# Mutating a nanobody against an AraC effector-binding domain-containing protein

Target, an AraC effector-binding domain-containing protein: MSYLLQIVEAEEQPVLSVKTTTSIRDMPDVVGRVYGSIVNHIVQKGGKPIGPAFIAYYNMDMENLIVEIGFPIAGEIEGKGEIVSRSIPAGKRATGFHKGPYGEIGPVYEQLTKFVSEKGYEPTGVVYEYYYNSPNEVSESELLTKIEFLLK

Starting nanobody (the binder), numbered sequentially rather than by an antibody scheme: DVQLVESGGGLVQPGGSLRLSCAASGFTLYYAIMGWFRQAPGKEREFIGAIGRMSDYTYYADSEQGRFTISRDNSKNTLYLQMNSLRPEDTAVYYCAKFKSIFASLDDPEDYDYWGQGTLVTVSS

All structures and binding effects described here are computed, not measured.

## S55F

Q: Is the S55F mutant predicted to be a better binder than the starting design, a worse one, or equivalent?

A: A far worse one. Binder Ser55, in CDR2, only grazes target Met60, and with phenylalanine there the complex cannot be modelled reliably. An aromatic ring often suits a methionine neighbor, but this spot may lack room for one. The starting design remains the current lead.

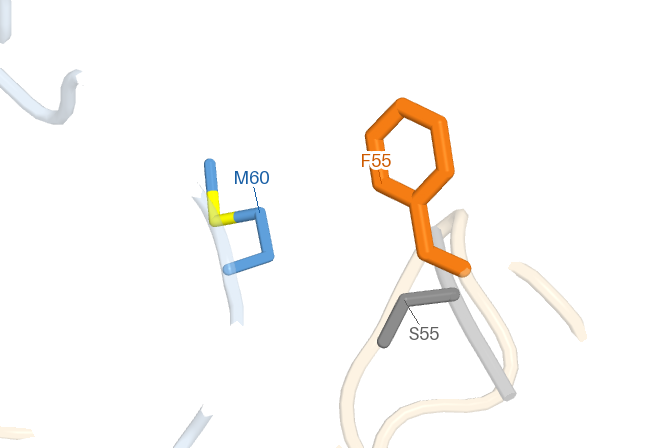
S55F beside target Met60, with the old side chain in gray, the new one in orange and the target residue in blue. Each close-up shows one of several predicted models, with close polar atoms joined by dashes; a bond that most other predictions lack is treated as absent in the text.

## I51P and T58V

Q: Do I51P and T58V together weaken or strengthen the predicted association with the target?

A: They weaken it greatly. Both original CDR2 residues lightly touch target Met62, and binder Thr58 also brushes target Glu63. The mutant has no dependable bound arrangement. Proline might distort the backbone, while valine removes a hydroxyl, but their effects cannot be separated. Neither is kept.

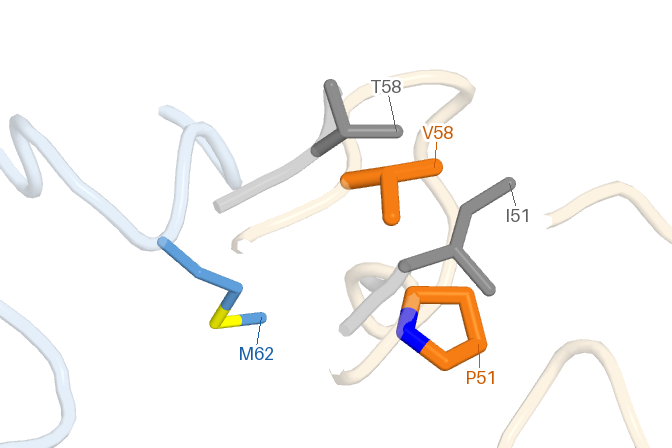
I51P and T58V with target Met62.

## T58D

Q: Does T58D improve predicted binding?

A: No, it makes binding worse. Like threonine, binder Asp58 only skims target Met62 and Glu63, although binder Ser55 now rests against target Met60. A negative charge near the glutamate could be repulsive, which may explain the loss. Threonine stays.

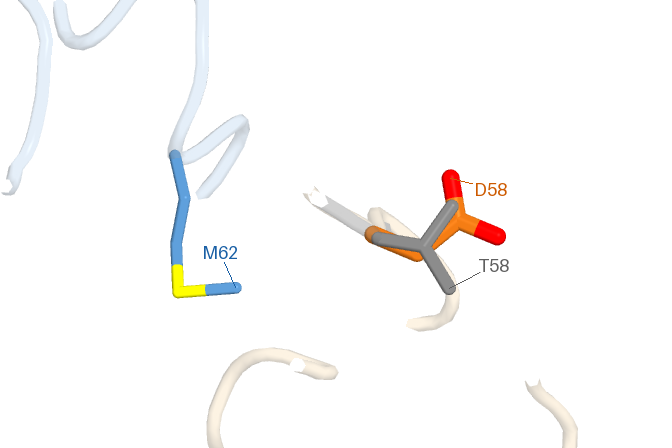
T58D with target Met62.

## S105N

Q: What does S105N do to computed binding?

A: It enhances binding. This CDR3 position makes only glancing contact with target Pro28, whether it holds serine or asparagine. The amide is longer and offers more ways to form hydrogen bonds, but no new contact accounts for the gain. This mutant becomes the current lead.

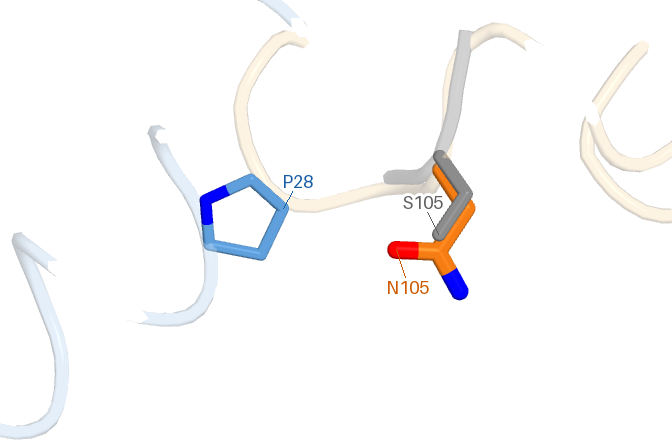
S105N with target Pro28.

## R53K and D107R

Q: With R53K and D107R, is the binder predicted to be stronger or weaker than the current lead?

A: Much weaker. Binder Arg53, in CDR2, lies against target Tyr109 and forms a salt bridge with target Glu129. Lysine does neither and meets target Met62 instead. In CDR3, reversing the charge at 107 trades a salt bridge with target Arg25 for one with target Glu63.

Binder Ile33 gains contact with target Met62, but binder Tyr59 loses its packing against target Ile24 and Arg25, and binder Asp62 loses its bridge to that arginine. The new pairings apparently cannot replace the old ones. Either mutation could be responsible, and both are dropped.

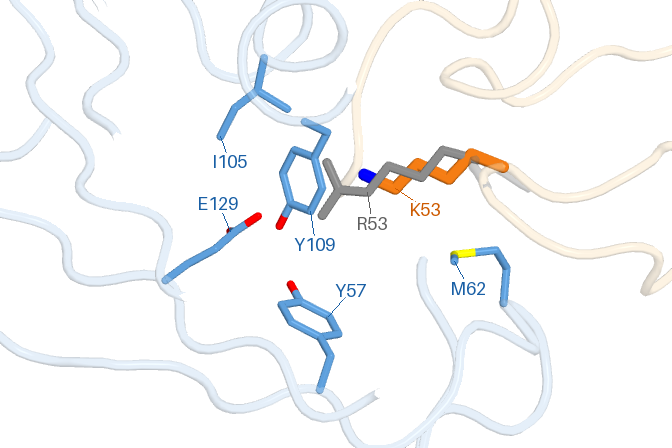
R53K among target Tyr57, Met62, Ile105, Tyr109 and Glu129.

## L106D

Q: Would you expect L106D to loosen the binder's hold on the target?

A: Yes, the predicted hold loosens sharply. Binder Leu106, in CDR3, sits against target Ile24, whereas the aspartate mutant cannot be placed with confidence. Pressing a carboxylate against a hydrocarbon side chain probably strips away water without offering a polar partner. Leucine stays.

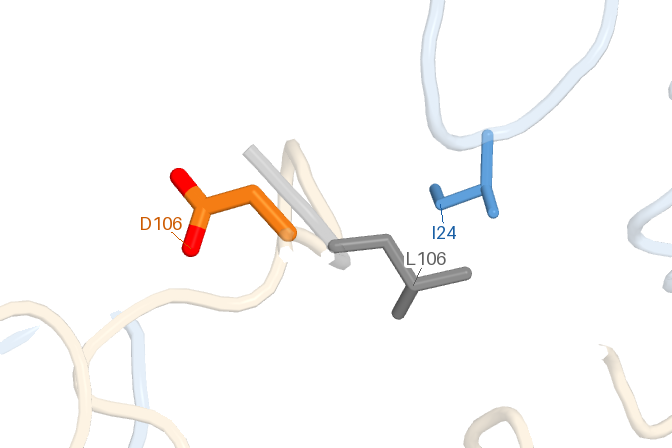
L106D with target Ile24.

## R53N and Y114E

Q: Do R53N and Y114E give a better, worse or equivalent binder in the prediction?

A: A far worse binder, with no trustworthy model of the complex. Asparagine lacks the reach and charge that let binder Arg53 engage target Tyr109 and Glu129. Binder Tyr114, in CDR3, lightly touches target Glu104, so glutamate there could bring like charges together. Either explanation is plausible, and neither mutation is kept.

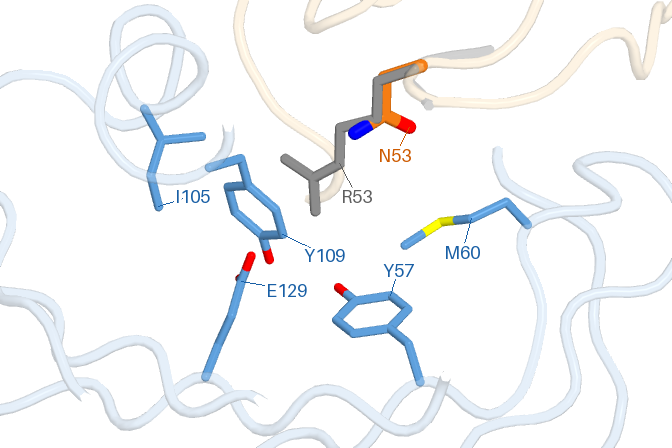
R53N among target Tyr57, Met60, Ile105, Tyr109 and Glu129.

## Y31R

Q: Does Y31R weaken or strengthen the modelled association?

A: It weakens it severely. Binder Tyr31, in CDR1, lies along a target helix at Gly106, Tyr109 and Glu110. With arginine, no convincing bound structure emerges. Although arginine could in principle pair with the glutamate, a flat ring probably fits better over the surface that glycine leaves open. Tyrosine stays.

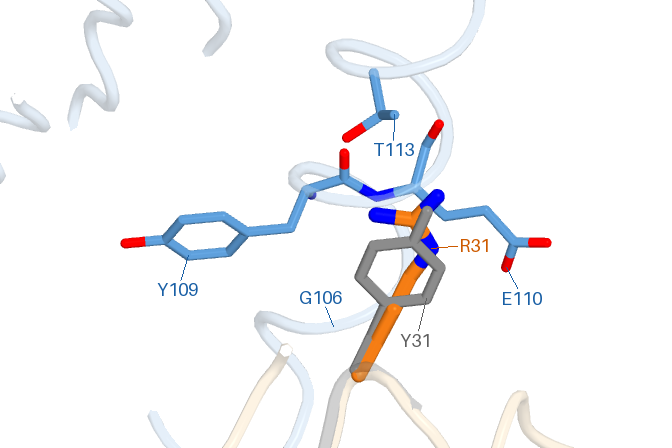
The Y31R mutant laid onto the earlier design's pose, with target Gly106, Tyr109, Glu110 and Thr113.

## K100N

Q: Is K100N predicted to improve binding?

A: No, it makes binding much worse. This CDR3 position keeps its hydrogen bond to target Gly103, a link between backbones that needs no particular side chain. Nearby, however, binder Ile102 loses its packing against target Ile24. Lysine may therefore help to position the loop, and it stays in the current lead.

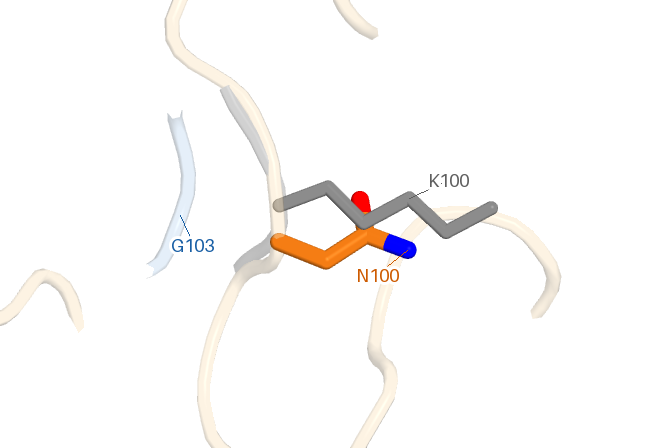
K100N with target Gly103.

## M54F

Q: How does M54F affect computed binding?

A: It impairs binding badly. Binder Met54, in CDR2, rests on target Tyr109. Phenylalanine keeps that contact and adds target Met60, but binder Thr28 no longer packs against target Glu110. The rigid ring may shift the binder where flexible methionine can adapt, so an added contact need not mean a better fit. Methionine stays.

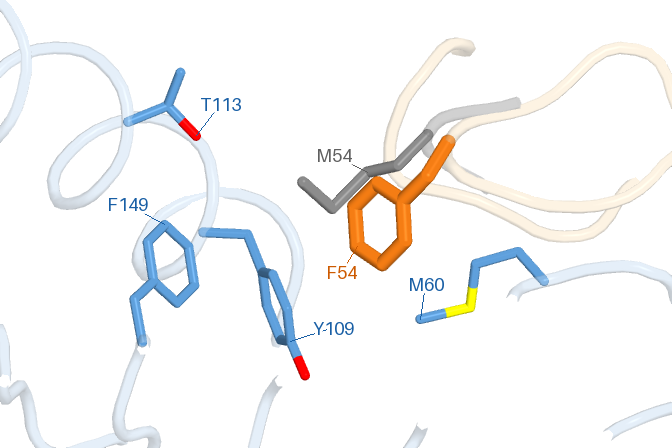
M54F among target Met60, Tyr109, Thr113 and Phe149.

## K100W and F103W

Q: Which better describes the prediction for K100W with F103W: stronger than the current lead, or weaker?

A: Far weaker. Binder Trp100 preserves the backbone hydrogen bond to target Gly103. Binder Phe103, also in CDR3, nestles among target Val31, Ile55, Tyr102 and Tyr131, and tryptophan keeps all of these except Tyr102. Two bulky rings may strain the loop's fit, though this mutant alone cannot show which matters more. Both mutations are dropped.

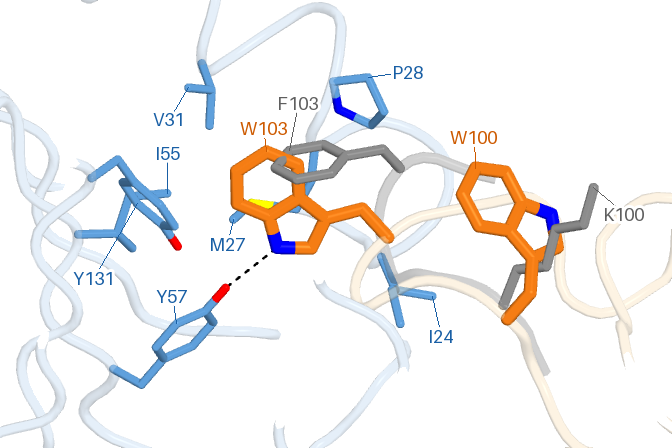
K100W and F103W, with the old binder laid onto the new pose, among target Ile24, Met27, Pro28, Val31, Ile55, Tyr57 and Tyr131.

## A104D

Q: Would you expect A104D to loosen the binder's hold?

A: No, the predicted hold tightens. Alanine and aspartate at this CDR3 position both just brush target Pro28. Meanwhile, binder Lys100 loses its backbone hydrogen bond to target Gly103, and binder Phe103 loses its packing against target Val31. These contacts do not explain the improvement. A104D joins S105N in the current lead.

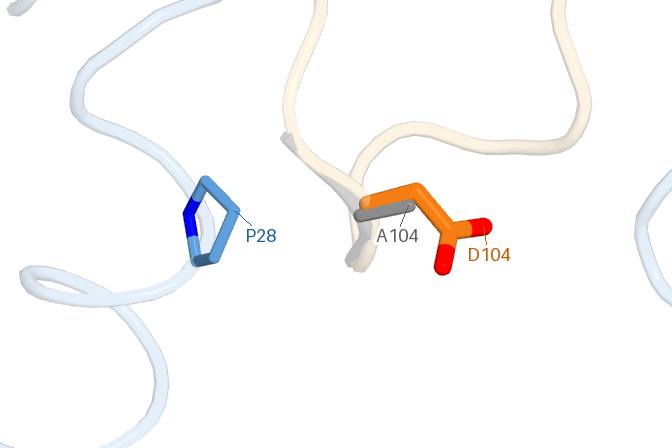
A104D with target Pro28.

## L106I and D111G

Q: Is the mutant with L106I and D111G computed to bind better, worse or about equally?

A: Better. In the current lead, binder Leu106 only grazes target Ile24. Isoleucine settles against both Ile24 and Arg25 of the target, and binder Ile102 gains contact with target Met27. Position 111, also in CDR3, has no lasting target contact before or after.

Isoleucine branches closer to the backbone and may fit this helix more snugly, but glycine could also help by freeing the loop. Both mutations are carried forward.

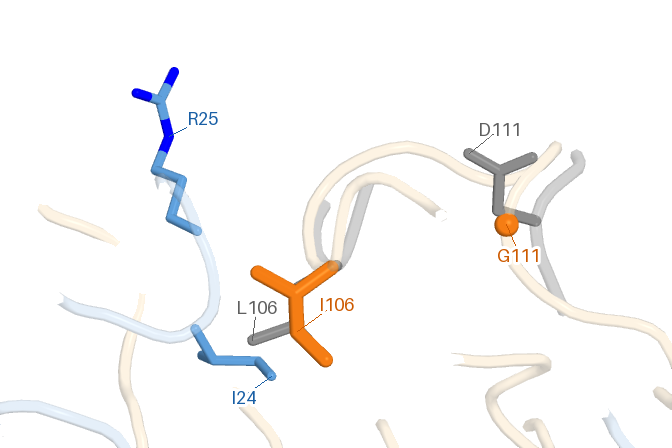
L106I and D111G with target Ile24 and Arg25.

## N105S and I106N

Q: Do N105S and I106N weaken or strengthen the predicted association?

A: They weaken it. Binder position 105 still skims target Pro28 and position 106 still meets target Ile24, but both lose touch with target Arg25. That arginine gives up its salt bridge to binder Asp107, gaining one to binder Asp62 and a hydrogen bond to binder Tyr59.

This mutant both reverses an earlier favorable mutation and makes a hydrophobic position polar, so either could contribute. The current lead stands.

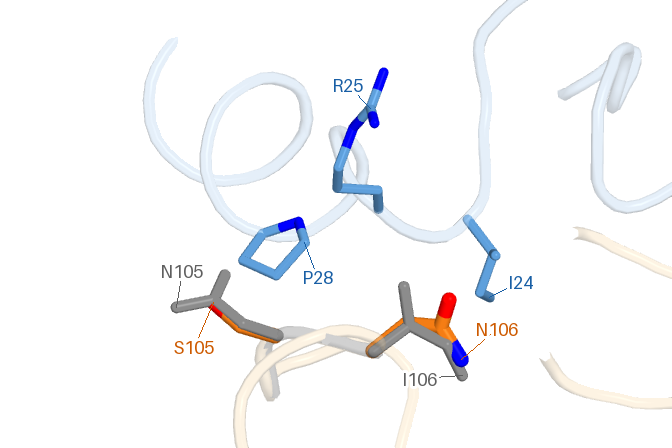
N105S and I106N with target Ile24, Arg25 and Pro28.

## I106Q

Q: Does I106Q improve modelled binding?

A: No, it makes binding far worse. Glutamine keeps contact with target Ile24 but not Arg25, and binder Tyr59 loses its packing against target Ile24.

Several gains fail to compensate: binder Ile33 meets target Met62, binder Arg53 forms a hydrogen bond to target Tyr109, and binder Asp62 forms a salt bridge with target Arg25. Together with L106D, this suggests that position 106 needs a nonpolar side chain. Isoleucine stays.

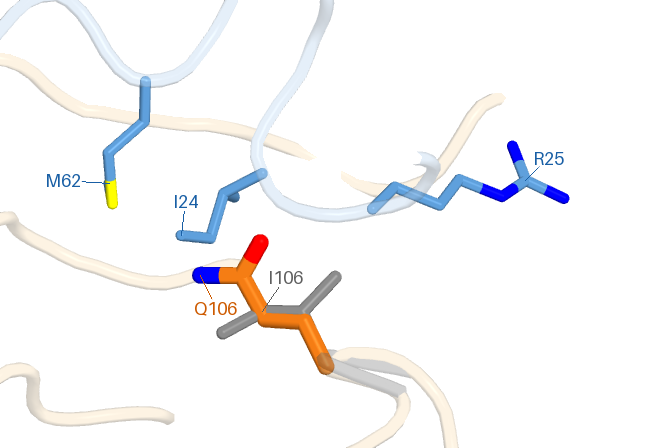
I106Q with target Ile24, Arg25 and Met62.

## F103W

Q: What does F103W alone do to predicted binding?

A: It leaves binding about the same. Tryptophan keeps phenylalanine's contacts with target Ile55, Tyr102 and Tyr131 and also reaches target Val31, while binder Ile33 gains contact with target Met62. This hydrophobic patch seems to accept either ring.

That points toward K100W as the problem in the earlier pairing, although the current lead has changed since then. Phenylalanine is retained.

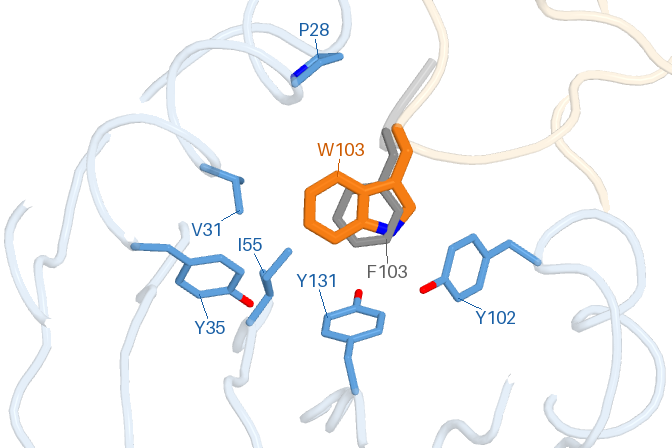
F103W among target Pro28, Val31, Tyr35, Ile55, Tyr102 and Tyr131.

## The final design

The best design carries A104D, S105N, L106I and D111G. It is predicted to bind far better than the starting nanobody, and its interface is modelled with confidence.

Final sequence: DVQLVESGGGLVQPGGSLRLSCAASGFTLYYAIMGWFRQAPGKEREFIGAIGRMSDYTYYADSEQGRFTISRDNSKNTLYLQMNSLRPEDTAVYYCAKFKSIFDNIDDPEGYDYWGQGTLVTVSS

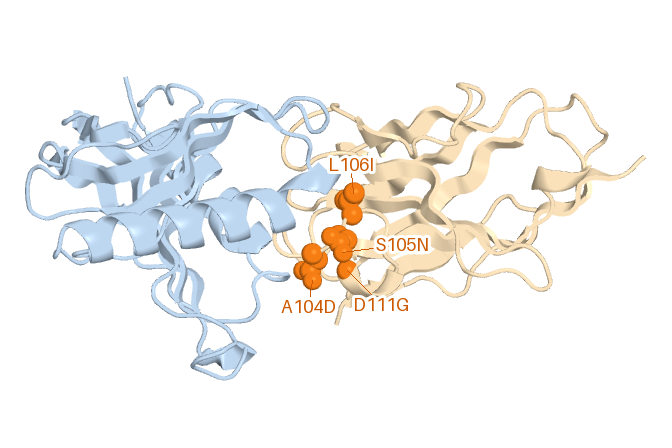
The whole final complex, with the target in pale blue, the binder in pale orange and the side chains that differ from the start as orange spheres.

## What this target wants from a binder

In CDR3, the predictions favor hydrophobic side chains. Binder Ile102 covers target Ile24 and Met27, binder Ile106 meets target Ile24 and Arg25, and an aromatic ring at binder position 103 sits among target Ile55, Tyr102 and Tyr131. Polar Asp104 and Asn105 are favored at the binder's edge near target Pro28, for reasons the contacts leave open. Binder Asp107 pairs with target Arg25, binder Lys98 bonds to the backbone of target Gly103, and binder Ser101 rests on target Tyr102.

In the other loops, the predictions favor keeping binder Tyr31 and flexible Met54 against target Tyr109, with the long, positive binder Arg53 reaching target Glu129. Binder Thr28 bonds to target Glu110, and binder Tyr57 and Tyr59 cover the target loop from Met60 to Glu63, though these three positions are untested.

The predictions disfavor aspartate or glutamine at binder position 106, phenylalanine at 54 or 55, arginine at 31, aspartate at 58 and the tested replacements of Lys100. Extra contacts alone are a poor guide, since several mutants gain them without any gain in predicted binding.